# Designing a minibinder for a Pontibacter STAS/SEC14 protein

The target is a STAS/SEC14 domain-containing protein from Pontibacter. Its site is a largely hydrophobic surface of helices, strands and loops, bordered by charged residues.

Target sequence: MEGPRLKAGSWLPLCFCTLNFVLYIQLKNLDMNAIEQTQQAIYRAPKLNVYVTPALRVLTIQPKGNVPSAIYRAGMTAAAETAINSKLLHWLVNAKAGGIVTPADQIWTSDVIAPRLAAASCVRKMAFVEPDDLHTKLILEDMMNKASDLFSFEMQFFAHAQDALVWFTDTETDTCF

The binder has 63 residues in two helices, with helix 1 supplying most of the interface.

Starting binder: MRREREVEYIGLFIFVLTMKIFSLERRLRRAGGDEEEARRLREEIERFSRLLEYFRARIEEAR

The predicted pose of the binder on its target:
């Protein structure tokens, strides 16, 4: 089926553009599904899973509810060591089902894990998946306004993990914001 | 709780800022004699350090 031959660019590729767009979406979805199915468990506990998606060089931390401090710190240590040893580029915290991390554990993470990653890892993008609700969005928007310089291409929040995975793959696109 | 969510997000920002500052400091040590690069890096480190101090003060308020 050929589209109408028209003034340059408007109609010429109409069917052709639609077909290419569908093929692009299908190829992109297929790649993301295959990547999501390929995971390697690093640390597994009742309320905390840590795993790697090797094709995207992603380390994922996935809490469920409130993680006890000992499990949290053991899992974060395993995550950091794996990110360093396997030269991972992308750090994903999928907290969609997660609970609260105490101030003490947050401070520990910043004092212990952040220096290790900064000194020895290749991690260059961090994504945080949070619950998609109005209250969370309002809190994040207020804090993002205060830290706008931080949110170039090194940190981002998402409502869905798939969007974070897409963002990790777009590192060198012209869609720089 | 609402307040606990805010404290958690403050912690995430402290974590990322700490990583950013450490990375910038490493680049500064490796800048050699490139004075323009070193000056840019010091300015970035100072900006992010002020932001880190802001968030660290806020997490102390929540303790």
């Amino acid at each position: 089926m050929e589209g109408p031959r028209l003034k340059a660019g408007s109609w010429l590729p109409l069917c052709f553009c639609t077909l290419n767009f569908v093929l692009y979406i299908q190829l992109k979805n297929l790649d993301m599904n295959a990547i999501e199915q390929t995971q390697q468990a690093i640390y597994r506990a009742p309320k905390l899973n840590v795993y790697v998606t090797p094709a995207l060089r992603v380390l994922t931390i996935q809490p469920k509810g409130n993680v006890p401090s000992a499990i949290y710190r053991a899992g974060m240590t395993a995550a950091a060591e794996t990110a360093i040893n396997s030269k991972l580029l992308h750090w994903l915290v999928n907290a969609k089902a997660g609970g609260i991390v105490t101030p003490a554990d947050q401070i520990w993470t910043s004092d212990v894990i952040a220096p290790r990653l900064a000194a020895a890892s290749c991690v260059r993008k961090m994504a945080f998946v949070e619950p998609d609700d109005l209250h969370t969005k309002l809190i994040l928007e207020d804090m993002m306004n205060k830290a706008s310089d931080l949110f170039s291409f090194e940190m981002q929040f998402f409502a869905h993990a798939q969007d974070a995975l897409v963002w990790f793959t777009d590192t060198e696109t012209d869609t720089c914001f | 709780m609402r307040r606990e969510r805010e404290v958690e997000y403050i912690g995430l920002f402290i974590f990322v800022l700490t990583m950013k500052i450490f990375s910038l400091e490493r680049r500064l040590r490796r800048a050699g004699g490139d004075e323009e690069e070193a000056r840019r890096l010091r300015e970035e480190i100072e900006r992010f350090s002020r932001l880190l101090e802001y968030f660290r003060a806020r997490i102390e308020e929540a303790r």

Every structure here is predicted, and each outcome is computed from the modelled interface, not measured. Each mutant is compared with the parent sequence, the best design so far, and its edits are kept only where stated. Residues numbered above 63 are the target's; all others named are the binder's.

## Hydrophobic contacts and the Asp149 edge

Problem: Met19, in helix 1, rests against target Ala114, Leu117, Ala118 and Met126. What does Met19 to Leu do?

Solution: The prediction is about the same. Leucine reaches the same partners, apparently an adequate hydrophobic substitute.

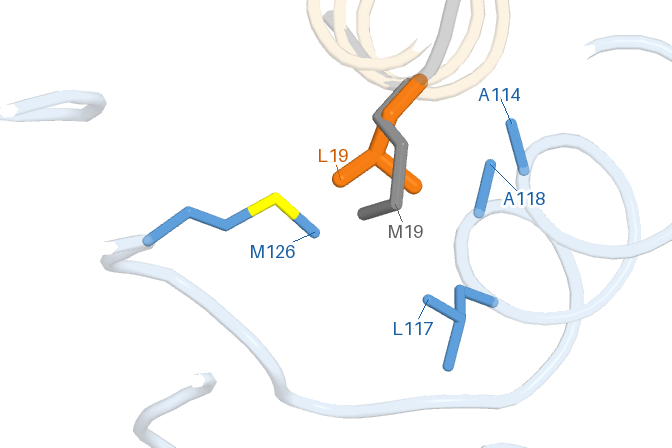
Met19 (gray) to Leu (orange), with target Ala114, Leu117, Ala118 and Met126 (blue). Dashes in these pictures mark polar contacts in a single prediction; the description keeps to bonds found in a majority of the models.

Problem: In helix 1, Glu4 touches Ile100, Phe13 a patch including Met155 and Phe157, and Val16 touches Phe128, Leu150 and Met155. What follows from Glu4 to Leu, Phe13 to Trp and Val16 to Met?

Solution: The modelled interface deteriorates. Leu4 moves to Pro103, Trp13 leaves Met155 and Phe157, and Met16 leaves Phe128. The larger central residues may fit poorly together.

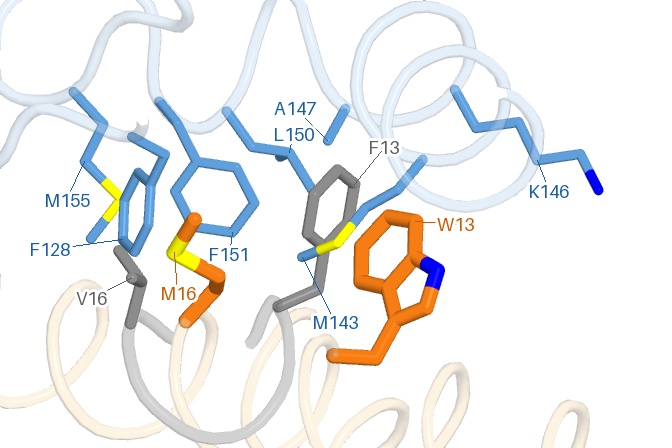
Phe13 to Trp and Val16 to Met, near target Phe128, Met143 and Met155.

Problem: Phe48, in helix 2, lies against Asp149 and Leu150. How does Phe48 to Pro fare?

Solution: Little changes overall. Pro48 retains Leu150; proline usually strains a helix, and the contacts do not explain this tolerance.

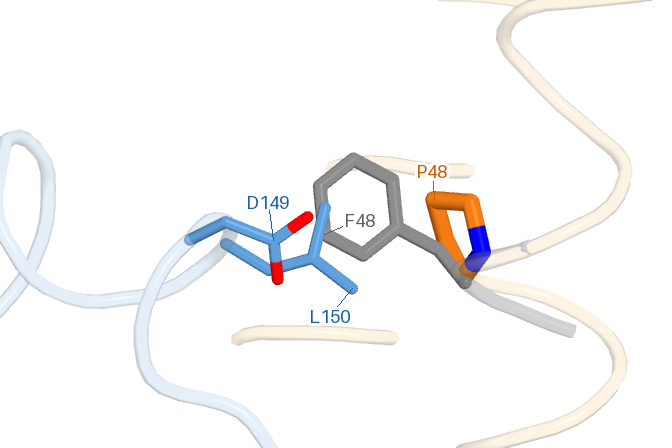
Phe48 to Pro, beside target Asp149 and Leu150.

Problem: Neighbouring Arg47 forms a salt bridge with Asp149. What about Arg47 to Asn?

Solution: The modelled interface holds steady. Asn47 has no lasting target contact, so this bridge seems dispensable.

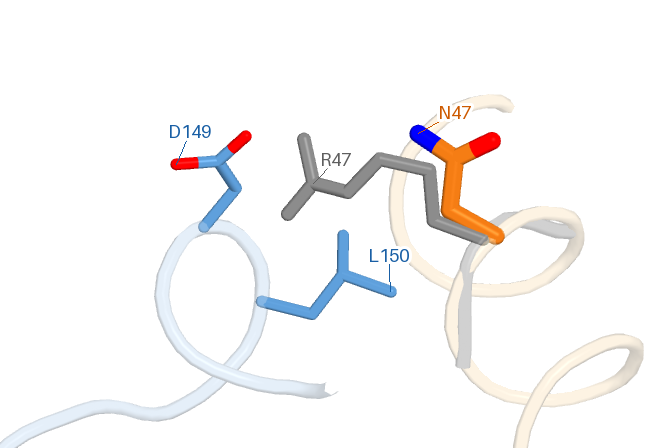
Arg47 to Asn, beside target Asp149 and Leu150.

## Along helix 1, with the end of helix 2

Problem: Phe15 sits among Trp91, Thr109, Ile113, Ala114, Leu117 and Met126, Lys20 pairs with Glu154, and Arg58 has no steady partner. What comes of Phe15 to Asn, Lys20 to Gln and Arg58 to Leu?

Solution: A large predicted loss follows, and the binder cannot be placed reliably. A small polar residue in a hydrophobic pocket is a plausible cause, though not isolated.

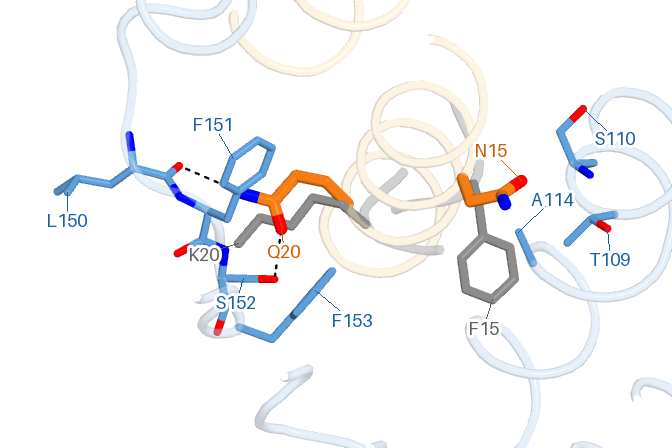
Phe15 to Asn and Lys20 to Gln, with target Thr109, Ala114 and Phe151.

Problem: Phe15 occupies that pocket, Leu17 touches Leu150, and terminal Arg63 touches Ile107. What happens with Phe15 to Tyr, Leu17 to Ile and Arg63 to Glu?

Solution: The modelled interface deteriorates sharply, leaving no trustworthy pose. Burying a hydroxyl may be costly, although the other edits could contribute.

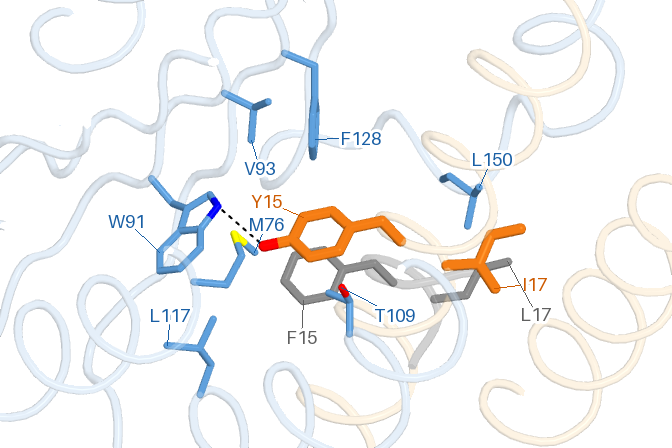
Phe15 to Tyr and Leu17 to Ile, with target Trp91, Leu117 and Leu150.

Problem: Glu4 meets Ile100, Val16 meets Phe128, Leu150 and Met155, and Lys20 bridges to Glu154. How do Glu4 to Tyr, Val16 to Ala and Lys20 to Ser fare?

Solution: This mutant is level with the parent sequence. The binder shifts: Tyr4 keeps Ile100, Ala16 keeps Met155, and Ser20 grazes Phe151 and Phe153. New packing by Thr18 and Met19 may compensate.

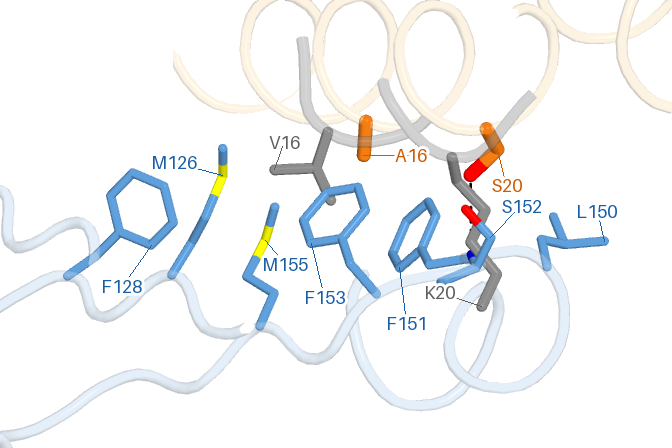
Val16 to Ala and Lys20 to Ser, with target Phe128, Phe151 and Met155.

Problem: Glu6 leans on Ile139. What does Glu6 to Leu bring?

Solution: There is no clear predicted change. Leu6 also meets Ile139, suggesting that either side chain's carbons suffice.

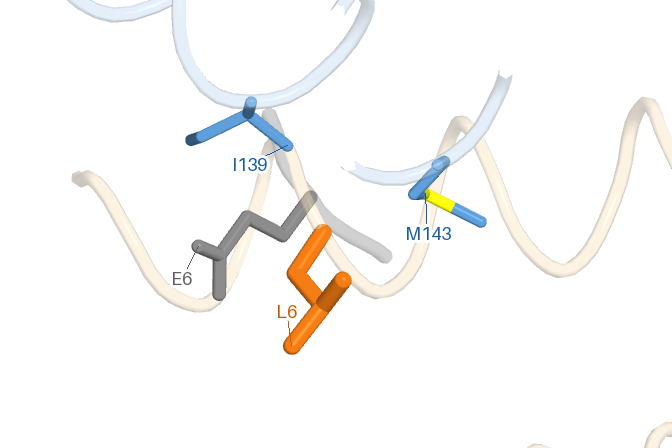
Glu6 to Leu, near target Ile139 and Met143.

Problem: Glu8 makes a backbone hydrogen bond to Gln106 and lies near acidic Glu130. Met19 touches the Leu117 patch, and Arg63 touches Ile107. What results from Glu8 to Gln, Met19 to Tyr and Arg63 to Ala?

Solution: The modelled interface improves, and this mutant becomes the parent sequence. Gln8 hydrogen-bonds to the backbone of Gly99 and Val101, Tyr19 to that of Val123, and Ala63 has no steady contact. Less repulsion and new hydrogen bonds probably help, but their shares cannot be separated.

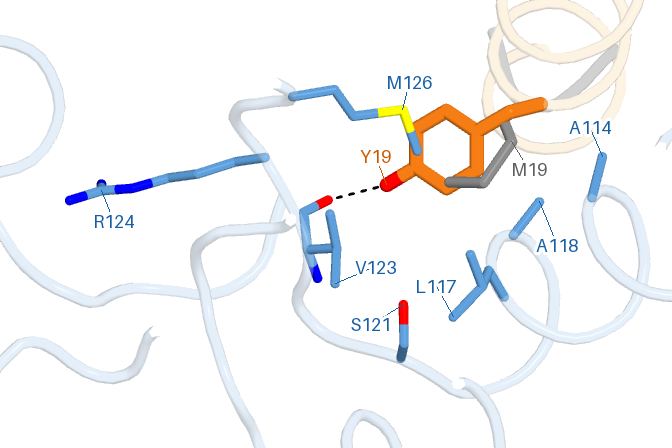
Met19 to Tyr, with target Leu117, Ala118, Val123 and Met126.

## Around target Ile139 and Lys146

Problem: Val7 touches Pro103, Tyr9 hydrogen-bonds to Glu130 and lies along the Ile139 helix, and Phe55 touches Met143. What do Val7 to Pro, Tyr9 to Pro and Phe55 to Gln do?

Solution: The prediction hardly moves. Pro9 keeps Ile139, while Pro7 and Gln55 only brush the target. New hydrogen bonds from Gly11 to Gln106 and Thr18 to Ser110 may offset the lost packing.

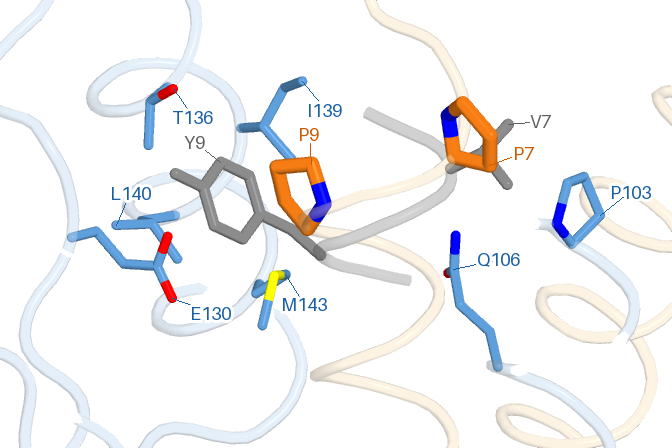
Tyr9 to Pro and Val7 to Pro, with target Pro103, Glu130 and Ile139.

Problem: Arg5, early in helix 1, grazes Ile100 and Pro131. What about Arg5 to Glu?

Solution: Neither gain nor loss is predicted. Glu5 settles against Leu134, and charge here seems to matter little.

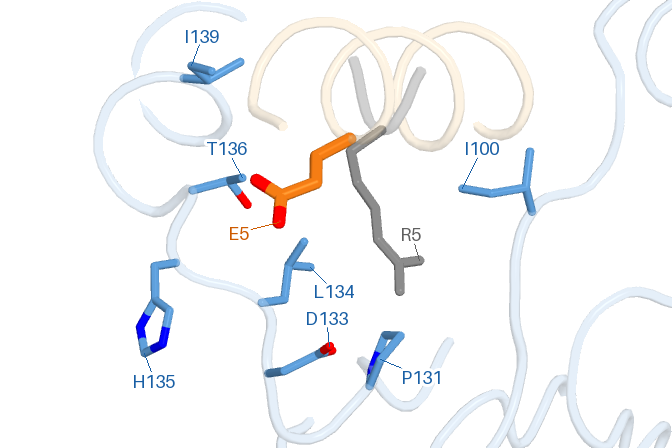
Arg5 to Glu, near target Ile100, Pro131 and Leu134.

Problem: Tyr54, in helix 2, rests on Lys146. What follows Tyr54 to Ala?

Solution: The outcome is essentially unchanged. Ala54 loses the contact, which presumably contributes little.

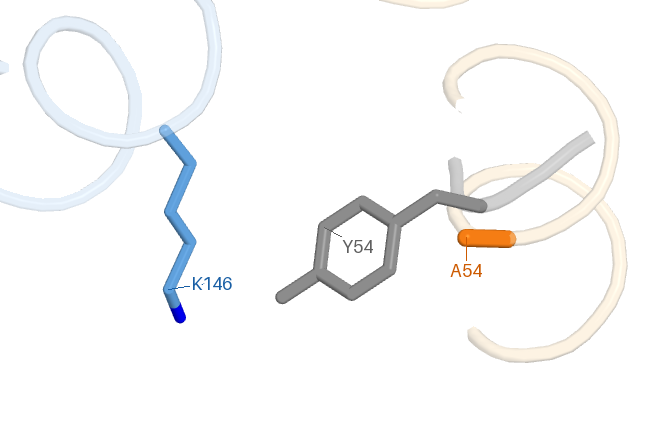
Tyr54 to Ala, beside target Lys146.

Problem: Glu4 touches Ile100, Arg5 skims Ile100 and Pro131, and Tyr54 meets Lys146. How do Glu4 to Asn, Arg5 to Tyr and Tyr54 to Phe fare?

Solution: They bring a predicted loss. Asn4 loosens from Ile100, Tyr5 meets His135, and Phe54 keeps Lys146. Tyr9 loses its Glu130 hydrogen bond, but so it does in a neutral mutant, leaving the cause unclear.

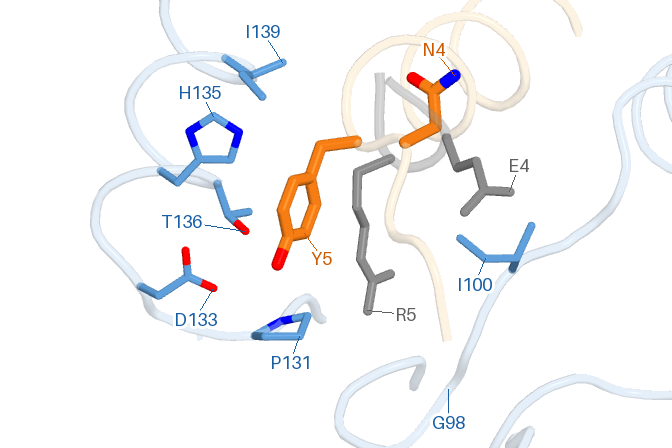
Arg5 to Tyr and Glu4 to Asn, near target Ile100 and His135.

Problem: Leu51, in helix 2, contacts Ala147. What does Leu51 to Arg do?

Solution: A predicted gain makes this the parent sequence. Arg51 hydrogen-bonds to the Lys146 backbone and forms a salt bridge with Asp149. A long, positive side chain likely suits this polar edge.

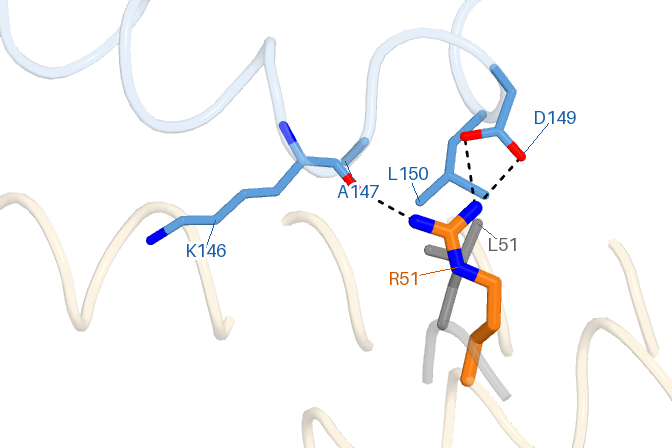
Leu51 to Arg, with target Lys146, Ala147 and Asp149.

## Polar borders and the Met143 patch

Problem: Gln8 hydrogen-bonds to the Val101 backbone. What happens with Gln8 to Thr?

Solution: The modelled interface deteriorates, although Thr8 keeps that bond. Arg2 and Lys20 lose contacts elsewhere. Threonine's lower helix propensity may matter, but the local contacts offer no explanation.

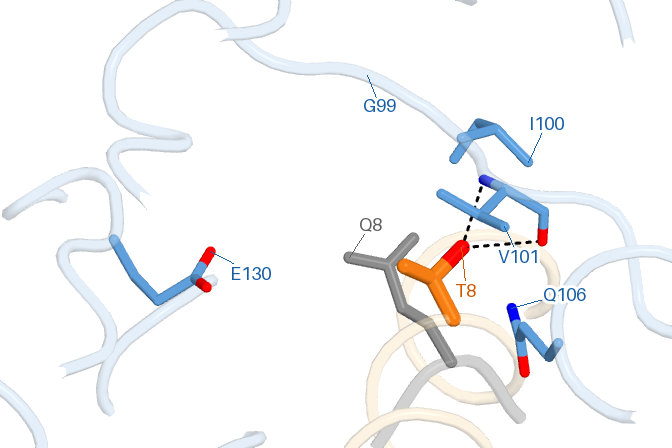
Gln8 to Thr, near target Gly99, Ile100 and Val101.

Problem: Arg56, in helix 2, forms a salt bridge with Asp111. What about Arg56 to Tyr?

Solution: The prediction stays level. Tyr56 hydrogen-bonds to Asp111 and lies against Ile107, apparently an even trade.

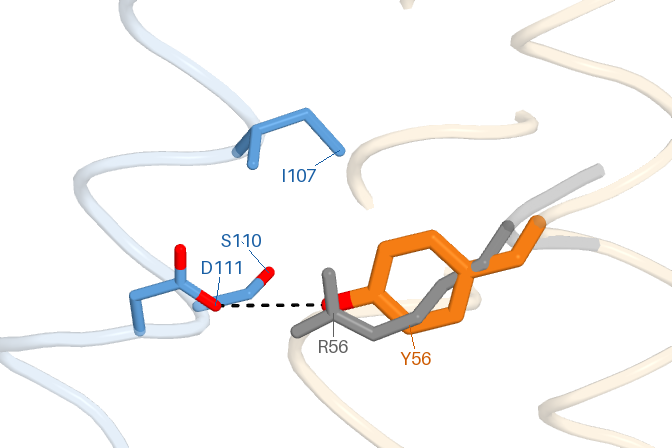
Arg56 to Tyr, with target Ile107 and Asp111.

Problem: Gln8 and Lys20 hydrogen-bond to the backbone of Val101 and Leu150, respectively, while Tyr9 meets Glu130, Ile139, Leu140 and Met143. What comes of Gln8 to Thr, Tyr9 to Met and Lys20 to Leu?

Solution: The result is a predicted loss. The binder shifts and those bonds vanish, with Met9 on Thr136 and Leu20 on Met144, Phe151 and Phe153. Thr8, unfavourable alone, may share responsibility.

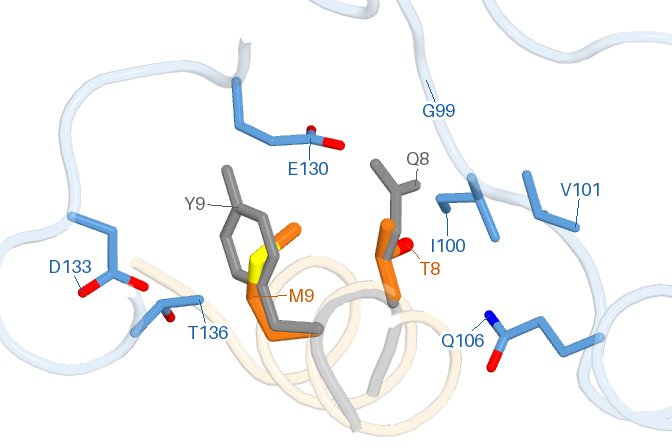
Tyr9 to Met and Gln8 to Thr near target Val101, Glu130 and Thr136, with the old binder overlaid on the new pose.

Problem: Arg2 touches Ile139 and pairs with Asp142. How does Arg2 to Lys fare?

Solution: It roughly matches the parent sequence. Lys2 meets His135 and Ile139 without the salt bridge, which appears optional.

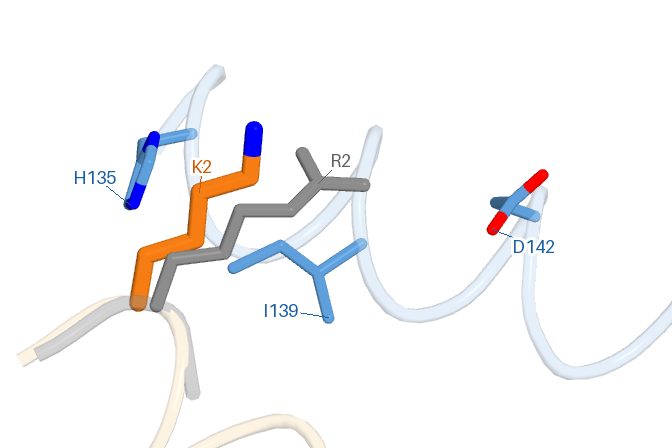
Arg2 to Lys, with target His135, Ile139 and Asp142.

Problem: Phe13 nestles among Met143, Met144, Ala147, Leu150 and Phe151. What does Phe13 to Trp do alone?

Solution: A loss is predicted. Trp13 trades Ala147 and Leu150 for Met155 and Phe157, while Arg2 and Glu6 lose packing. The bulkier ring may displace the helix, consistent with the earlier Trp13 mutant.

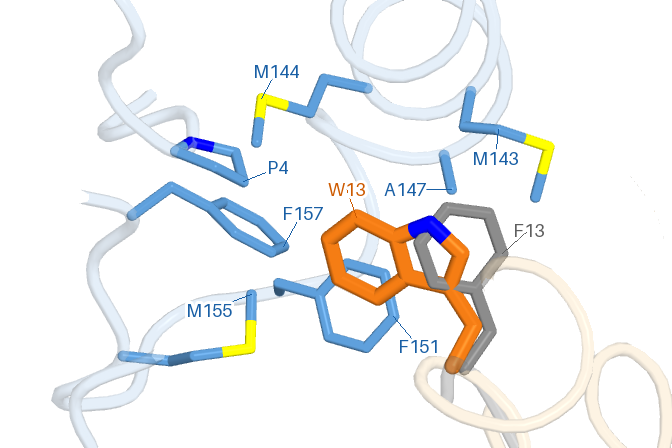
Phe13 to Trp, with target Met143, Ala147, Phe151 and Phe157.

## The whole interface

The best design carries Glu8 to Gln, Met19 to Tyr, Leu51 to Arg and Arg63 to Ala, a large predicted gain over the start.

Final binder: MRREREVQYIGLFIFVLTYKIFSLERRLRRAGGDEEEARRLREEIERFSRRLEYFRARIEEAA

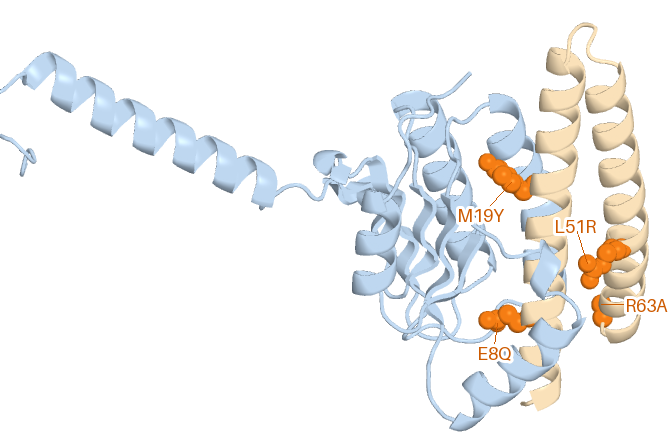
The final complex, with the target pale blue, the binder pale orange and the changed side chains as orange spheres.

The predictions favor a hydrophobic face on helix 1, with Phe15 by target Ile113, Phe13 by Met143 and Phe151, and Leu12 and Val16 on Phe128. Around it, they favor side chains that hydrogen-bond to the target backbone: neutral Gln8 and aromatic Tyr19, supported only as part of a combined change, and positive Arg51, which also pairs with Asp149.

They disfavor tryptophan at binder position 13, threonine at 8 and probably polar groups at 15, though that last evidence comes only from combined edits. Positions 2, 6, 47, 48, 54 and 56 tolerate the single edits tried, so a visible contact, even a salt bridge, need not add predicted binding strength.